# Designing an antibody Fv against archaeal translation initiation factor 1A

The target is translation initiation factor 1A from Archaea: MVMPGDGQLFGKVIKLVGGDNIIVKCTDGKVRTCRIRGKIKRRMWIRDNDLVLIAPWDFQSDKADIIWRYIAAHAEKIKQDGHLTGLEV

The starting Fv (chains H: and L:, each numbered sequentially; target residues have no prefix): VH: EVQLQQSGAELVKPGASVKLSCTASGFSLEYLTVHWVKQRPEQGLEWIGRISTYFGSTKYDPKFQGKATITADTSSNSAYLQLSSLTSEDTAVYYCSRMVVRSDDDYWGQGTLVTVSA VL: DIQMTQSPSSLSASLGGKVTITCKASQDIYKYLAWYQHKPGKGPRLLIHYASSLQPGIPSRFSGSGSGRDYSFSISNLEPEDIATYYCLQGRPDYTFGGGTKLEIK

Predicted starting complex, target first:
């Protein structure tokens, strides 16, 4: 099960919006405009309420890349282990 | 300017209920979490609970289940704390807060004094 | 259901000195812990988030450290304005404040 590295956060998808943008609430309590990272874009299918792994942009921290999507079983375990502090889902 | 503005002081009778408000200005509560905290001079700070407004979820410390009810209204950009069956133990200052232990993004309202007196 | 034990409950120290306050959790809290300063008549003030990350505008004489269940908070070069009560707050995922430490300066 993939876990966050340095600077990475869990997030929950709020909604998909135009221009391939995805609004995500993150475990630091912030809401970011995200896009699926280009080299993995075709391997991900993102829906509302999915748990994702995000990497905020260094120079524009209100934006991030989505770098992973969790299946429901993994998302539930991450929640039960207490790793979704700041997201409060 | 970012601000959480709380409703004014309350003087209430034992057995009654009171509803406190917390209104955000300069930002939206729609996707945020609002926490409520009780402060008594002799007993320190106690986390009451929180509401995640978009996801609609609430959570309470077990000591406040049945005592406290937290709601939110995104159209008025406000969160509320209702306290029921008031006793002298409920006399305290109550804070609303946008606190996240993992982030520097932290704001507190000014506090609302509730005094329960016969 | 995580309990937080904060020590000591009070302490007295000299100006220019150093103090250390500890919080111990009943379970691993993965650094999901913050340190707050509280003065009478004011709301709580966040000093440190994520166990060790200093808030903007807070002097570097405040510091935090720890992992797992064991966390420490220190103030060096104590100043008169540091008279306050200090709290840890854990957030895995249900929030719990420590019992507080009342700091006095002689």
């Amino acid at each position: 099960m993939v876990m966050p590295g340095d600077g990475q956060l869990f997030g929950k998808v709020i909604k998909l919006v135009g221009g391939d943008n995805i609004i995500v609430k993150c475990t630091d309590g912030k809401v970011r405009t995200c896009r699926i990272r280009g080299k993995i874009k075709r391997r991900m299918w993102i829906r509302d309420n999915d748990l994702v792994l995000i990497a905020p942009w260094d120079f524009q921290s209100d934006k991030a890349d989505i770098i992973w999507r969790y299946i429901a079983a993994h998302a539930e375990k991450i929640k039960q282990d207490g790793h979704l502090t700041g997201l409060e889902v | 300017e970012v601000q959480l503005q709380q409703s004014g002081a309350e003087l209430v009778k034992p057995g009654a209920s009171v509803k406190l408000s917390c209104t955000a200005s300069g930002f939206s509560l729609e996707y945020l979490t609002v926490h409520w905290v009780k402060q008594r001079p002799e007993q320190g700070l106690e986390w009451i609970g929180r509401i995640s407004t978009y996801f609609g979820s609430t959570k309470y410390d077990p000591k406040f289940q049945g005592k406290a009810t937290i709601t939110a209204d995104t159209s008025s950009n406000s969160a509320y704390l209702q306290l029921s069956s008031l006793t002298s133990e409920d006399t305290a200052v109550y804070y609303c807060s946008r606190m996240v232990v993992r982030s520097d993004d932290d704001y507190w309202g000014q506090g609302t004094l509730v005094t329960v007196s016969a | 259901d995580i309990q937080m034990t904060q020590s000591p409950s009070s302490l007295s120290a000299s100006l220019g000195g150093k103090v250390t306050i500890t919080c111990k959790a009943s379970q691993d809290i993965y650094k999901y812990l913050a340190w707050y300063q509280h003065k009478p008549g004011k709301g709580p003030r966040l000093l440190i988030h994520y166990a060790s990350s200093l808030q903007p505008g807070i002097p570097s004489r405040f510091s935090g450290s720890g992992s797992g269940r064991d966390y420490s908070f220190s103030i060096s070069n104590l100043e008169p304005e540091d008279i306050a009560t200090y709290y840890c707050l854990q957030g895995r995922p249900d929030y719990t404040f420590g019992g507080g430490t009342k700091l006095e300066i002689k």

All structures and outcomes here are computed, and every statement about binding rests on a prediction of the interface rather than a measurement.

## 1. H:Y31F/L:Y32N

H:Y31, in CDR-H1, rests on I14 and V31 and hydrogen-bonds to K15 and, through its backbone, K25. L:Y32, in CDR-L1, lies against H83 and T85 and hydrogen-bonds to H83.

This design is expected to be a much weaker binder than the start, which remains the reference. No reliable complex emerges. Losing either the heavy-chain hydroxyl or the light-chain ring could be responsible.

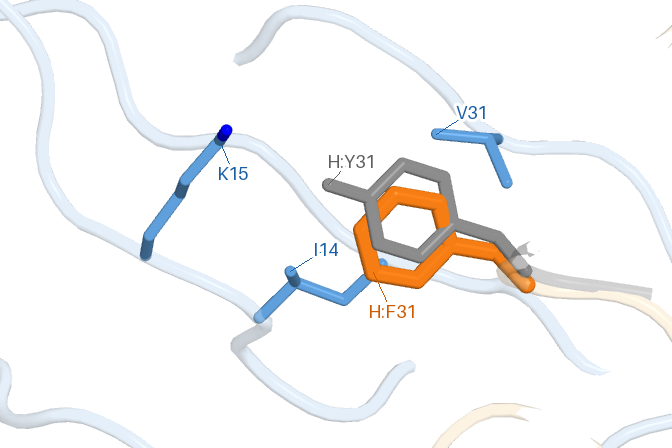
H:Y31F, laid onto the earlier pose near I14, K15 and V31, with the old side chain gray, the new one orange and target residues blue. In every panel, a dashed line is a polar contact in that particular model; the text counts only contacts that most of the models share.

## 2. L:P93F

L:P93, in CDR-L3, only grazes G82 and T85.

The substitution is expected to enhance affinity, and the design becomes the reference. The phenyl ring lies against D81 and G82, probably covering surface that proline could not reach. The backbone hydrogen bond to T85 passes from L:G91 to L:R92, and H:R102 loses its packing against T85.

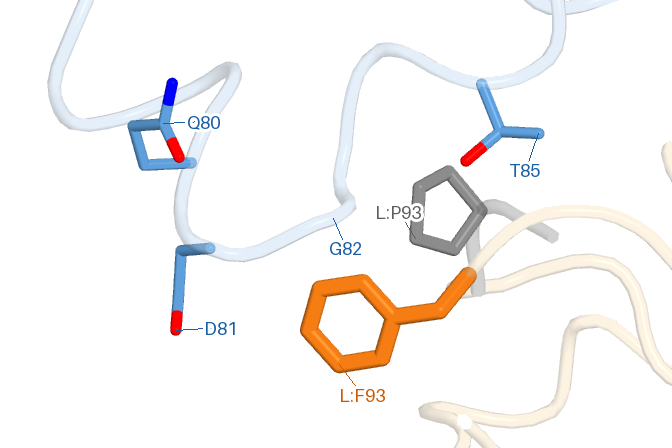
L:P93F beside Q80, D81, G82 and T85.

## 3. H:S52L/L:R92G

H:S52, in CDR-H2, sits against E88 and hydrogen-bonds to its backbone. L:R92 touches G82 and hydrogen-bonds to the backbone of D81, while its own backbone bonds to T85.

The calculation strongly disfavors the pair, so the reference stands. The model finds no convincing arrangement. Each substitution removes a side-chain hydrogen-bond donor, and either loss might explain the result.

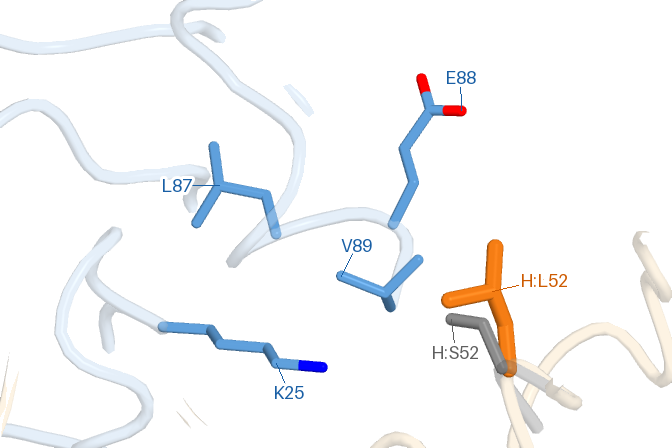
H:S52L, superposed on the earlier pose, with K25, L87, E88 and V89.

## 4. H:Y31L/H:L32D

In the reference, H:Y31 contacts I14 and makes a backbone hydrogen bond to K25. Its neighbor H:L32 only brushes K25, G29 and V31.

This design ranks higher, and both substitutions are carried forward. H:L31 keeps the backbone bond and leans on V31, while H:D32 forms a salt bridge with K25, which loses its hydrogen bond from H:T33. Pairing a carboxylate with the lysine is a plausible source of the gain, though the two changes arrive together.

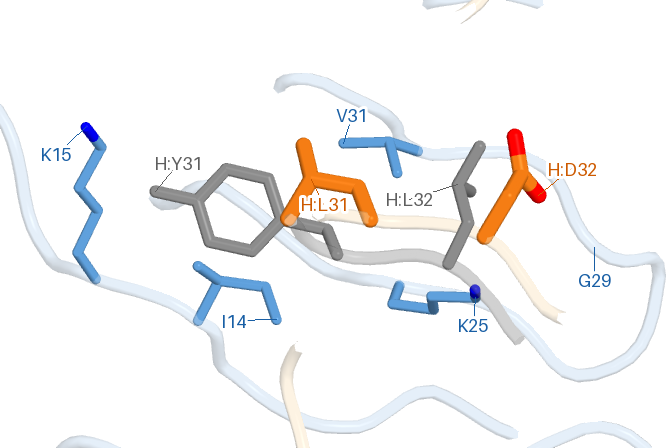
H:Y31L/H:L32D with I14, K15, K25, G29 and V31.

## 5. H:D104P/L:Y30N

H:D104, in CDR-H3, makes a salt bridge with K30, and L:Y30, in CDR-L1, rests against H83.

Together the substitutions are expected to reduce affinity, and neither is kept. Proline makes no lasting contact, asparagine hardly reaches H83, and L:Y32 also loses its packing there. New contacts from H:T33 and L:Y95 to E88 apparently cannot offset the lost charge pair and aromatic cover.

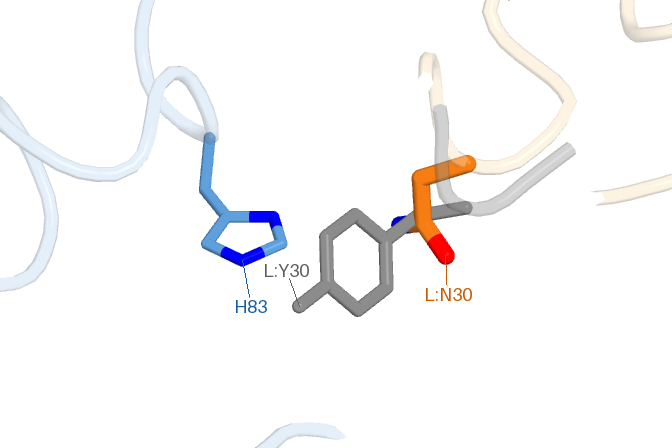
L:Y30N next to H83.

## 6. L:G91I

L:G91, in CDR-L3, makes only glancing contact with G82 and T85.

Isoleucine here ranks far lower, leaving the reference in place. No dependable pose is found. A branched side chain may crowd the approach to T85, or the loop may need a backbone conformation that glycine adopts more easily.

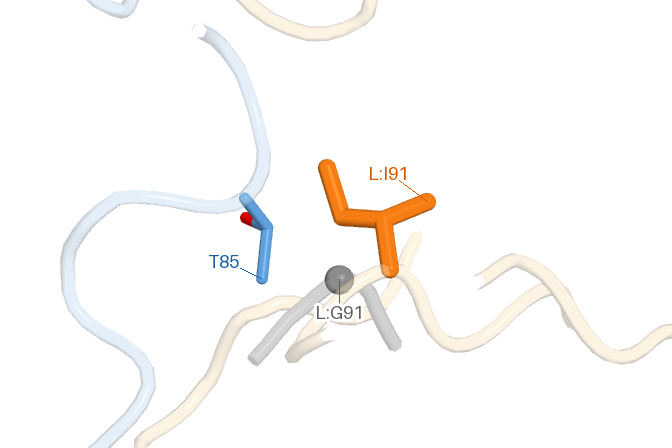
L:G91I beside T85.

## 7. L:R92Y

L:R92 lies along G82, hydrogen-bonding to the backbone of D81 and, through its own backbone, to T85.

The tyrosine design is expected to be a far weaker binder and is dropped. Its placement on the target is uncertain. With the glycine of design 3, this suggests that bulk alone is insufficient and that arginine's flexible reach and hydrogen-bond donors matter.

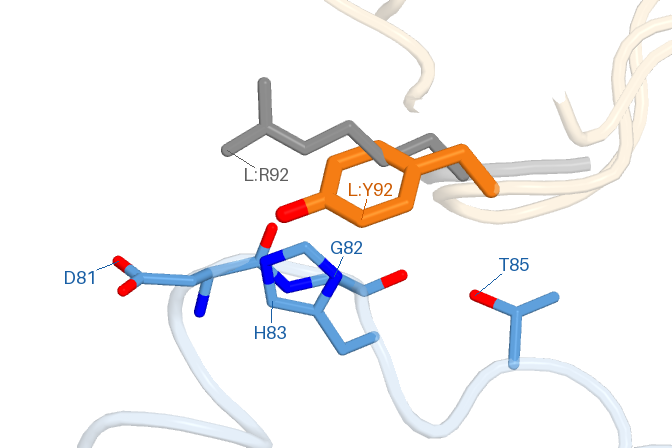
L:R92Y, laid onto the earlier pose, with D81, G82, H83 and T85.

## 8. H:S103W

H:S103, in CDR-H3, nestles against D28 and hydrogen-bonds to its backbone.

Tryptophan is strongly disfavored by the calculation and is not retained. It contacts D28 and K30, but the hydrogen bond disappears, along with the salt bridge from H:D32 to K25 and the contact between H:V100 and G29. The large ring probably disturbs the fit of the neighboring loops.

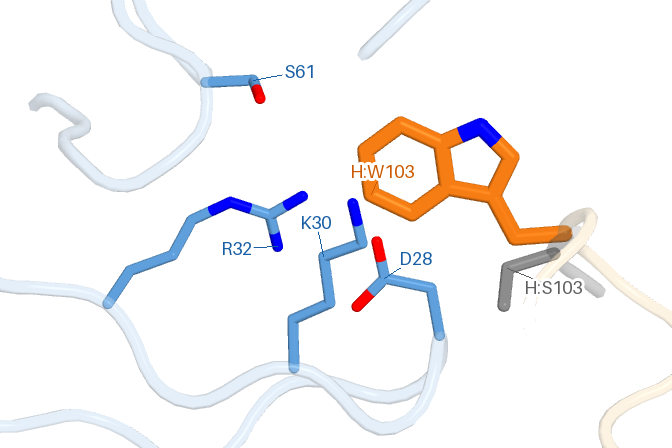
H:S103W among D28, K30, R32 and S61.

## 9. H:L31Y/H:R102M

H:L31 touches V31 and bonds through its backbone to K25. H:R102, in CDR-H3, hydrogen-bonds to the backbone of H83.

Expected affinity is essentially unchanged, and the reference stays. The restored tyrosine reaches I14 and K15 and keeps the K25 bond, while methionine gives up H83 for D28. H:T33, H:R50 and L:Y95 gain contacts with E88, and H:V100 loses G29. Both positions may be tolerant, or their effects may cancel.

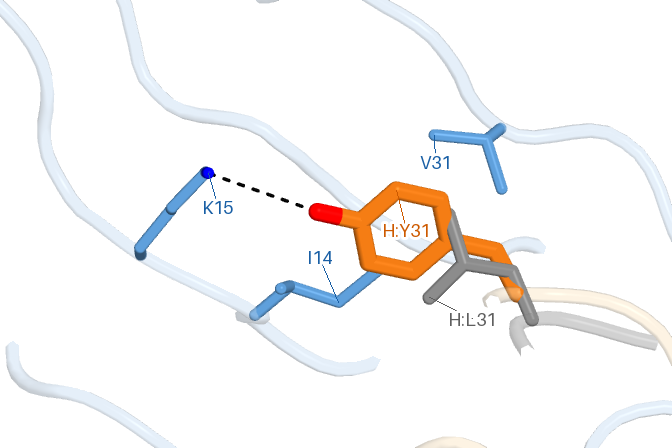
H:L31Y with I14, K15 and V31.

## 10. L:Y32N/L:D94N

L:Y32 both packs against H83 and hydrogen-bonds to it. L:D94, in CDR-L3, merely skims T85.

This design ranks much lower and is set aside. L:N32 has no persistent partner, and H:R102 loses its bond to H83, although H:T33 and L:Y95 gain contacts with E88. L:N94 remains as peripheral as the aspartate. That makes L:Y32N, also present in design 1, the likelier cause, though it is not isolated.

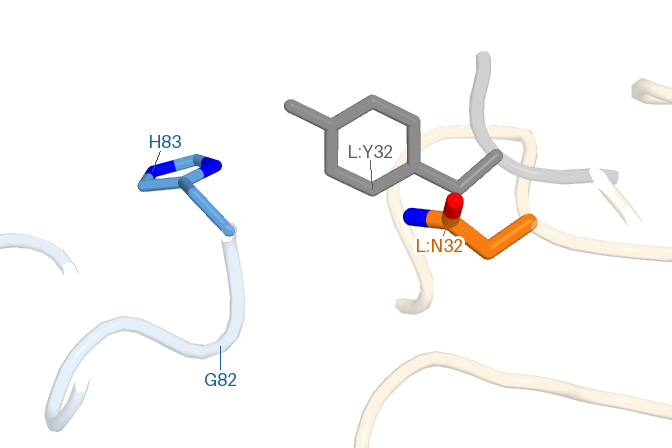
L:Y32N near G82 and H83.

## 11. H:R50A

H:R50, in CDR-H2, lies against E88, close to the end of the target chain.

Alanine is expected to enhance affinity greatly, and this design becomes the reference. H:A50 and H:K59 now contact V89, H:S52 hydrogen-bonds to the V89 backbone, and H:V100 gains G86. Arginine beside glutamate looks attractive, but the reference showed no salt bridge between them. Removing the long side chain probably makes room for the terminal valine to settle against CDR-H2.

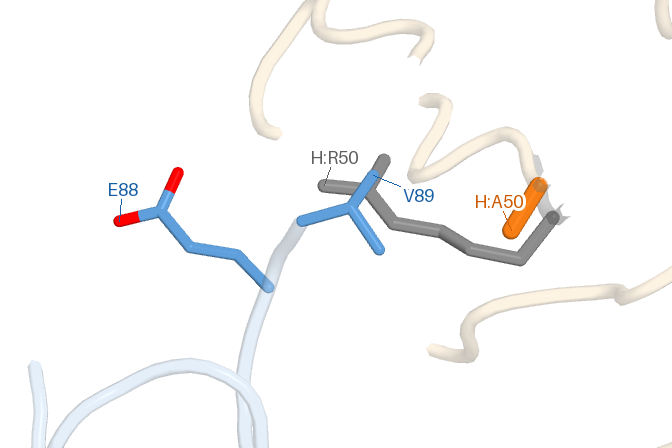
H:R50A with E88 and V89.

## 12. H:S103K

H:S103 still touches D28 and hydrogen-bonds to its backbone.

A large drop in affinity is predicted, so serine stays. Lysine contacts D28 but makes neither that hydrogen bond nor a salt bridge. H:R102 gains contacts with T27 and T85, while H:S52, H:F55 and H:V100 lose theirs with V89, L87 and G86, respectively. As with tryptophan, the site seems to need a compact hydrogen-bonding group.

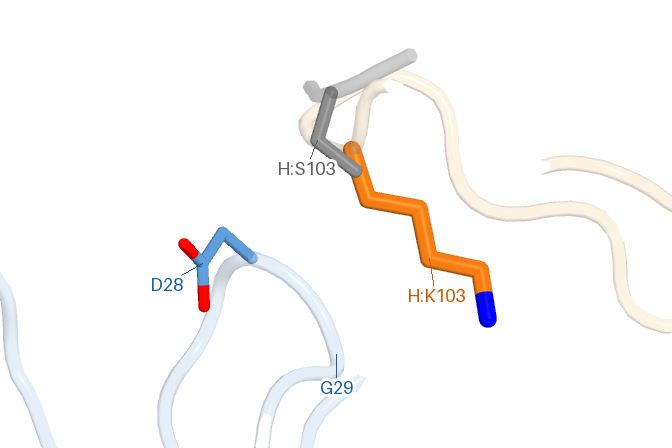
H:S103K beside D28 and G29.

## 13. H:T33V

H:T33, in CDR-H1, is now only in light contact with L87, E88 and V89.

The design ranks about level with the reference, which is retained. Valine rests on E88, while H:S57 loses its packing against V89 and H:R102 against G86. The two side chains have similar shapes, and the threonine hydroxyl appears to contribute little in this pose.

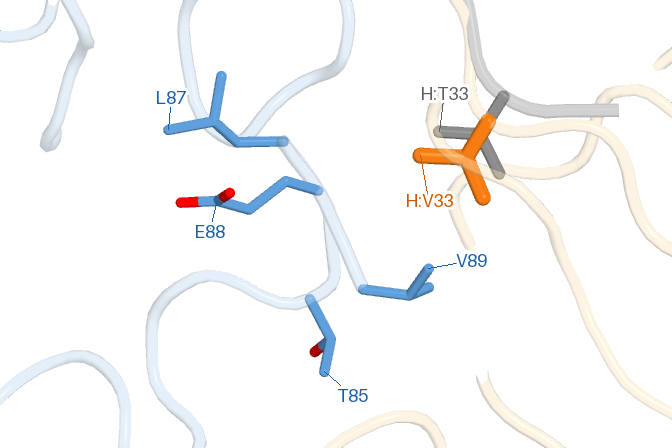
H:T33V with T85, L87, E88 and V89.

## 14. H:S52D/H:S103T

H:S52 touches E88 and hydrogen-bonds to the V89 backbone, while H:S103 holds the backbone of D28.

The calculation heavily disfavors this pair, and it is discarded. The pose shifts: H:D52 pairs with K25 and touches V89, H:D32 switches from K25 to K30, and H:T103 ends up against target residue L9. H:L31 trades I14 and K25 for a backbone bond with V31. The new aspartate may compete for K25, or threonine's extra methyl may fit poorly at D28. Either way, an added salt bridge does not ensure a better predicted interface.

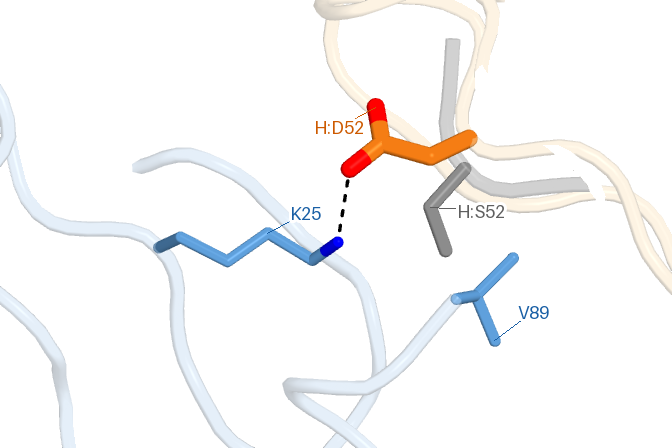
H:S52D with K25 and V89, the old binder laid onto the new pose.

## 15. L:Y95P

L:Y95, in CDR-L3, hydrogen-bonds to the backbone of T85.

With proline, the Fv is expected to be a much weaker binder, so tyrosine is kept. Proline makes no sustained contact, L:G91 and H:R102 lose their bonds to T85, and H:R102 leaves G86. H:R98 gains a bond to the G29 backbone but comes close to the like-charged K25. The tyrosine probably supports the network around T85, and proline may also distort the loop.

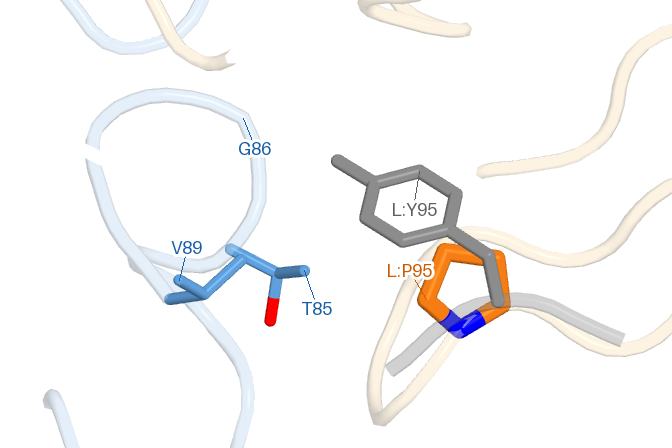
L:Y95P near T85, G86 and V89.

## 16. H:S57I

H:S57, in CDR-H2, sits against V89 and hydrogen-bonds to its backbone.

Isoleucine ranks lower and is not adopted. It contacts E88 and V89 but cannot supply the hydroxyl bond. H:S52 moves its hydrogen bond from V89 to E88, and V89 leaves H:A50 for L:Y95. The added hydrophobic surface seems a poor trade for the serines' hold on the terminus.

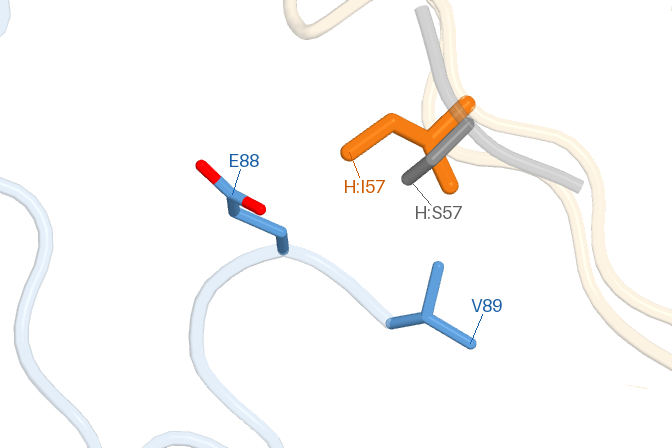
H:S57I with E88 and V89.

## 17. L:Y32H

L:Y32 lies against H83 and hydrogen-bonds to it.

Histidine is expected to reduce affinity sharply, and the reference is unchanged. The model yields no trustworthy complex. Even an aromatic, polar replacement falls short, which suggests that tyrosine's size and reach matter, consistent with both asparagine designs.

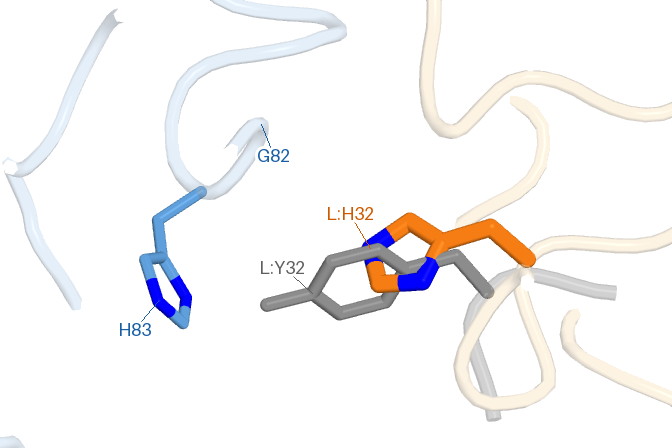
L:Y32H beside G82 and H83.

## What the predictions favor

The best overall is design 11, carrying H:Y31L/H:L32D/H:R50A/L:P93F. It ranks far above the start and has a confidently predicted interface.

Its sequence is: VH: EVQLQQSGAELVKPGASVKLSCTASGFSLELDTVHWVKQRPEQGLEWIGAISTYFGSTKYDPKFQGKATITADTSSNSAYLQLSSLTSEDTAVYYCSRMVVRSDDDYWGQGTLVTVSA VL: DIQMTQSPSSLSASLGGKVTITCKASQDIYKYLAWYQHKPGKGPRLLIHYASSLQPGIPSRFSGSGSGRDYSFSISNLEPEDIATYYCLQGRFDYTFGGGTKLEIK

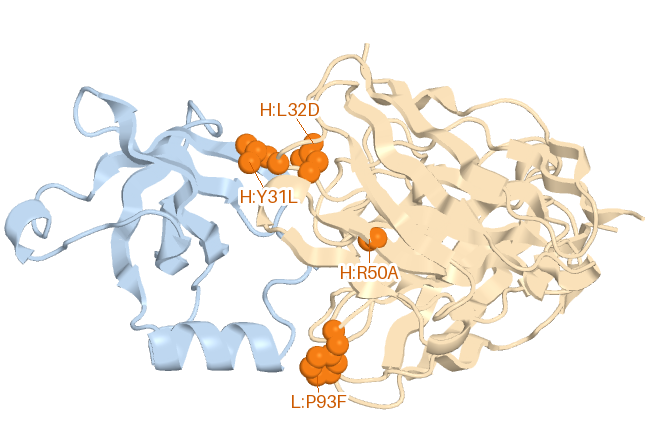
The final complex, with the target pale blue, the binder pale orange and the side chains that differ from the start as orange spheres.

The predictions favor a binder that holds the target's C-terminal stretch, largely by its backbone. From D81 to T85, they prefer tyrosine at L:32 against H83, arginine at L:92, phenylalanine at L:93 over D81 and G82, and tyrosine at L:95, with glycine at L:91. At the terminus, they favor a small residue at H:50 to admit V89, with serines at H:52 and H:57 bonding to its backbone.

On the neighboring strands, the preferred model has H:Y54 and H:F55 covering I14 and an aspartate at H:32 paired with K25, although that substitution is never tested alone. The D28 loop is best matched by serine at H:103. H:33 accepts threonine or valine, and H:31 and H:102 appear to allow some variation.

The calculations argue against added bulk at L:91 or H:103, shorter side chains at L:32, replacing the CDR-H2 serines, and removing H:D104 and L:Y30 together. They also caution against choosing by charge alone: neither arginine at H:50 near E88 nor lysine at H:103 near D28 ranks as well as a small neutral residue.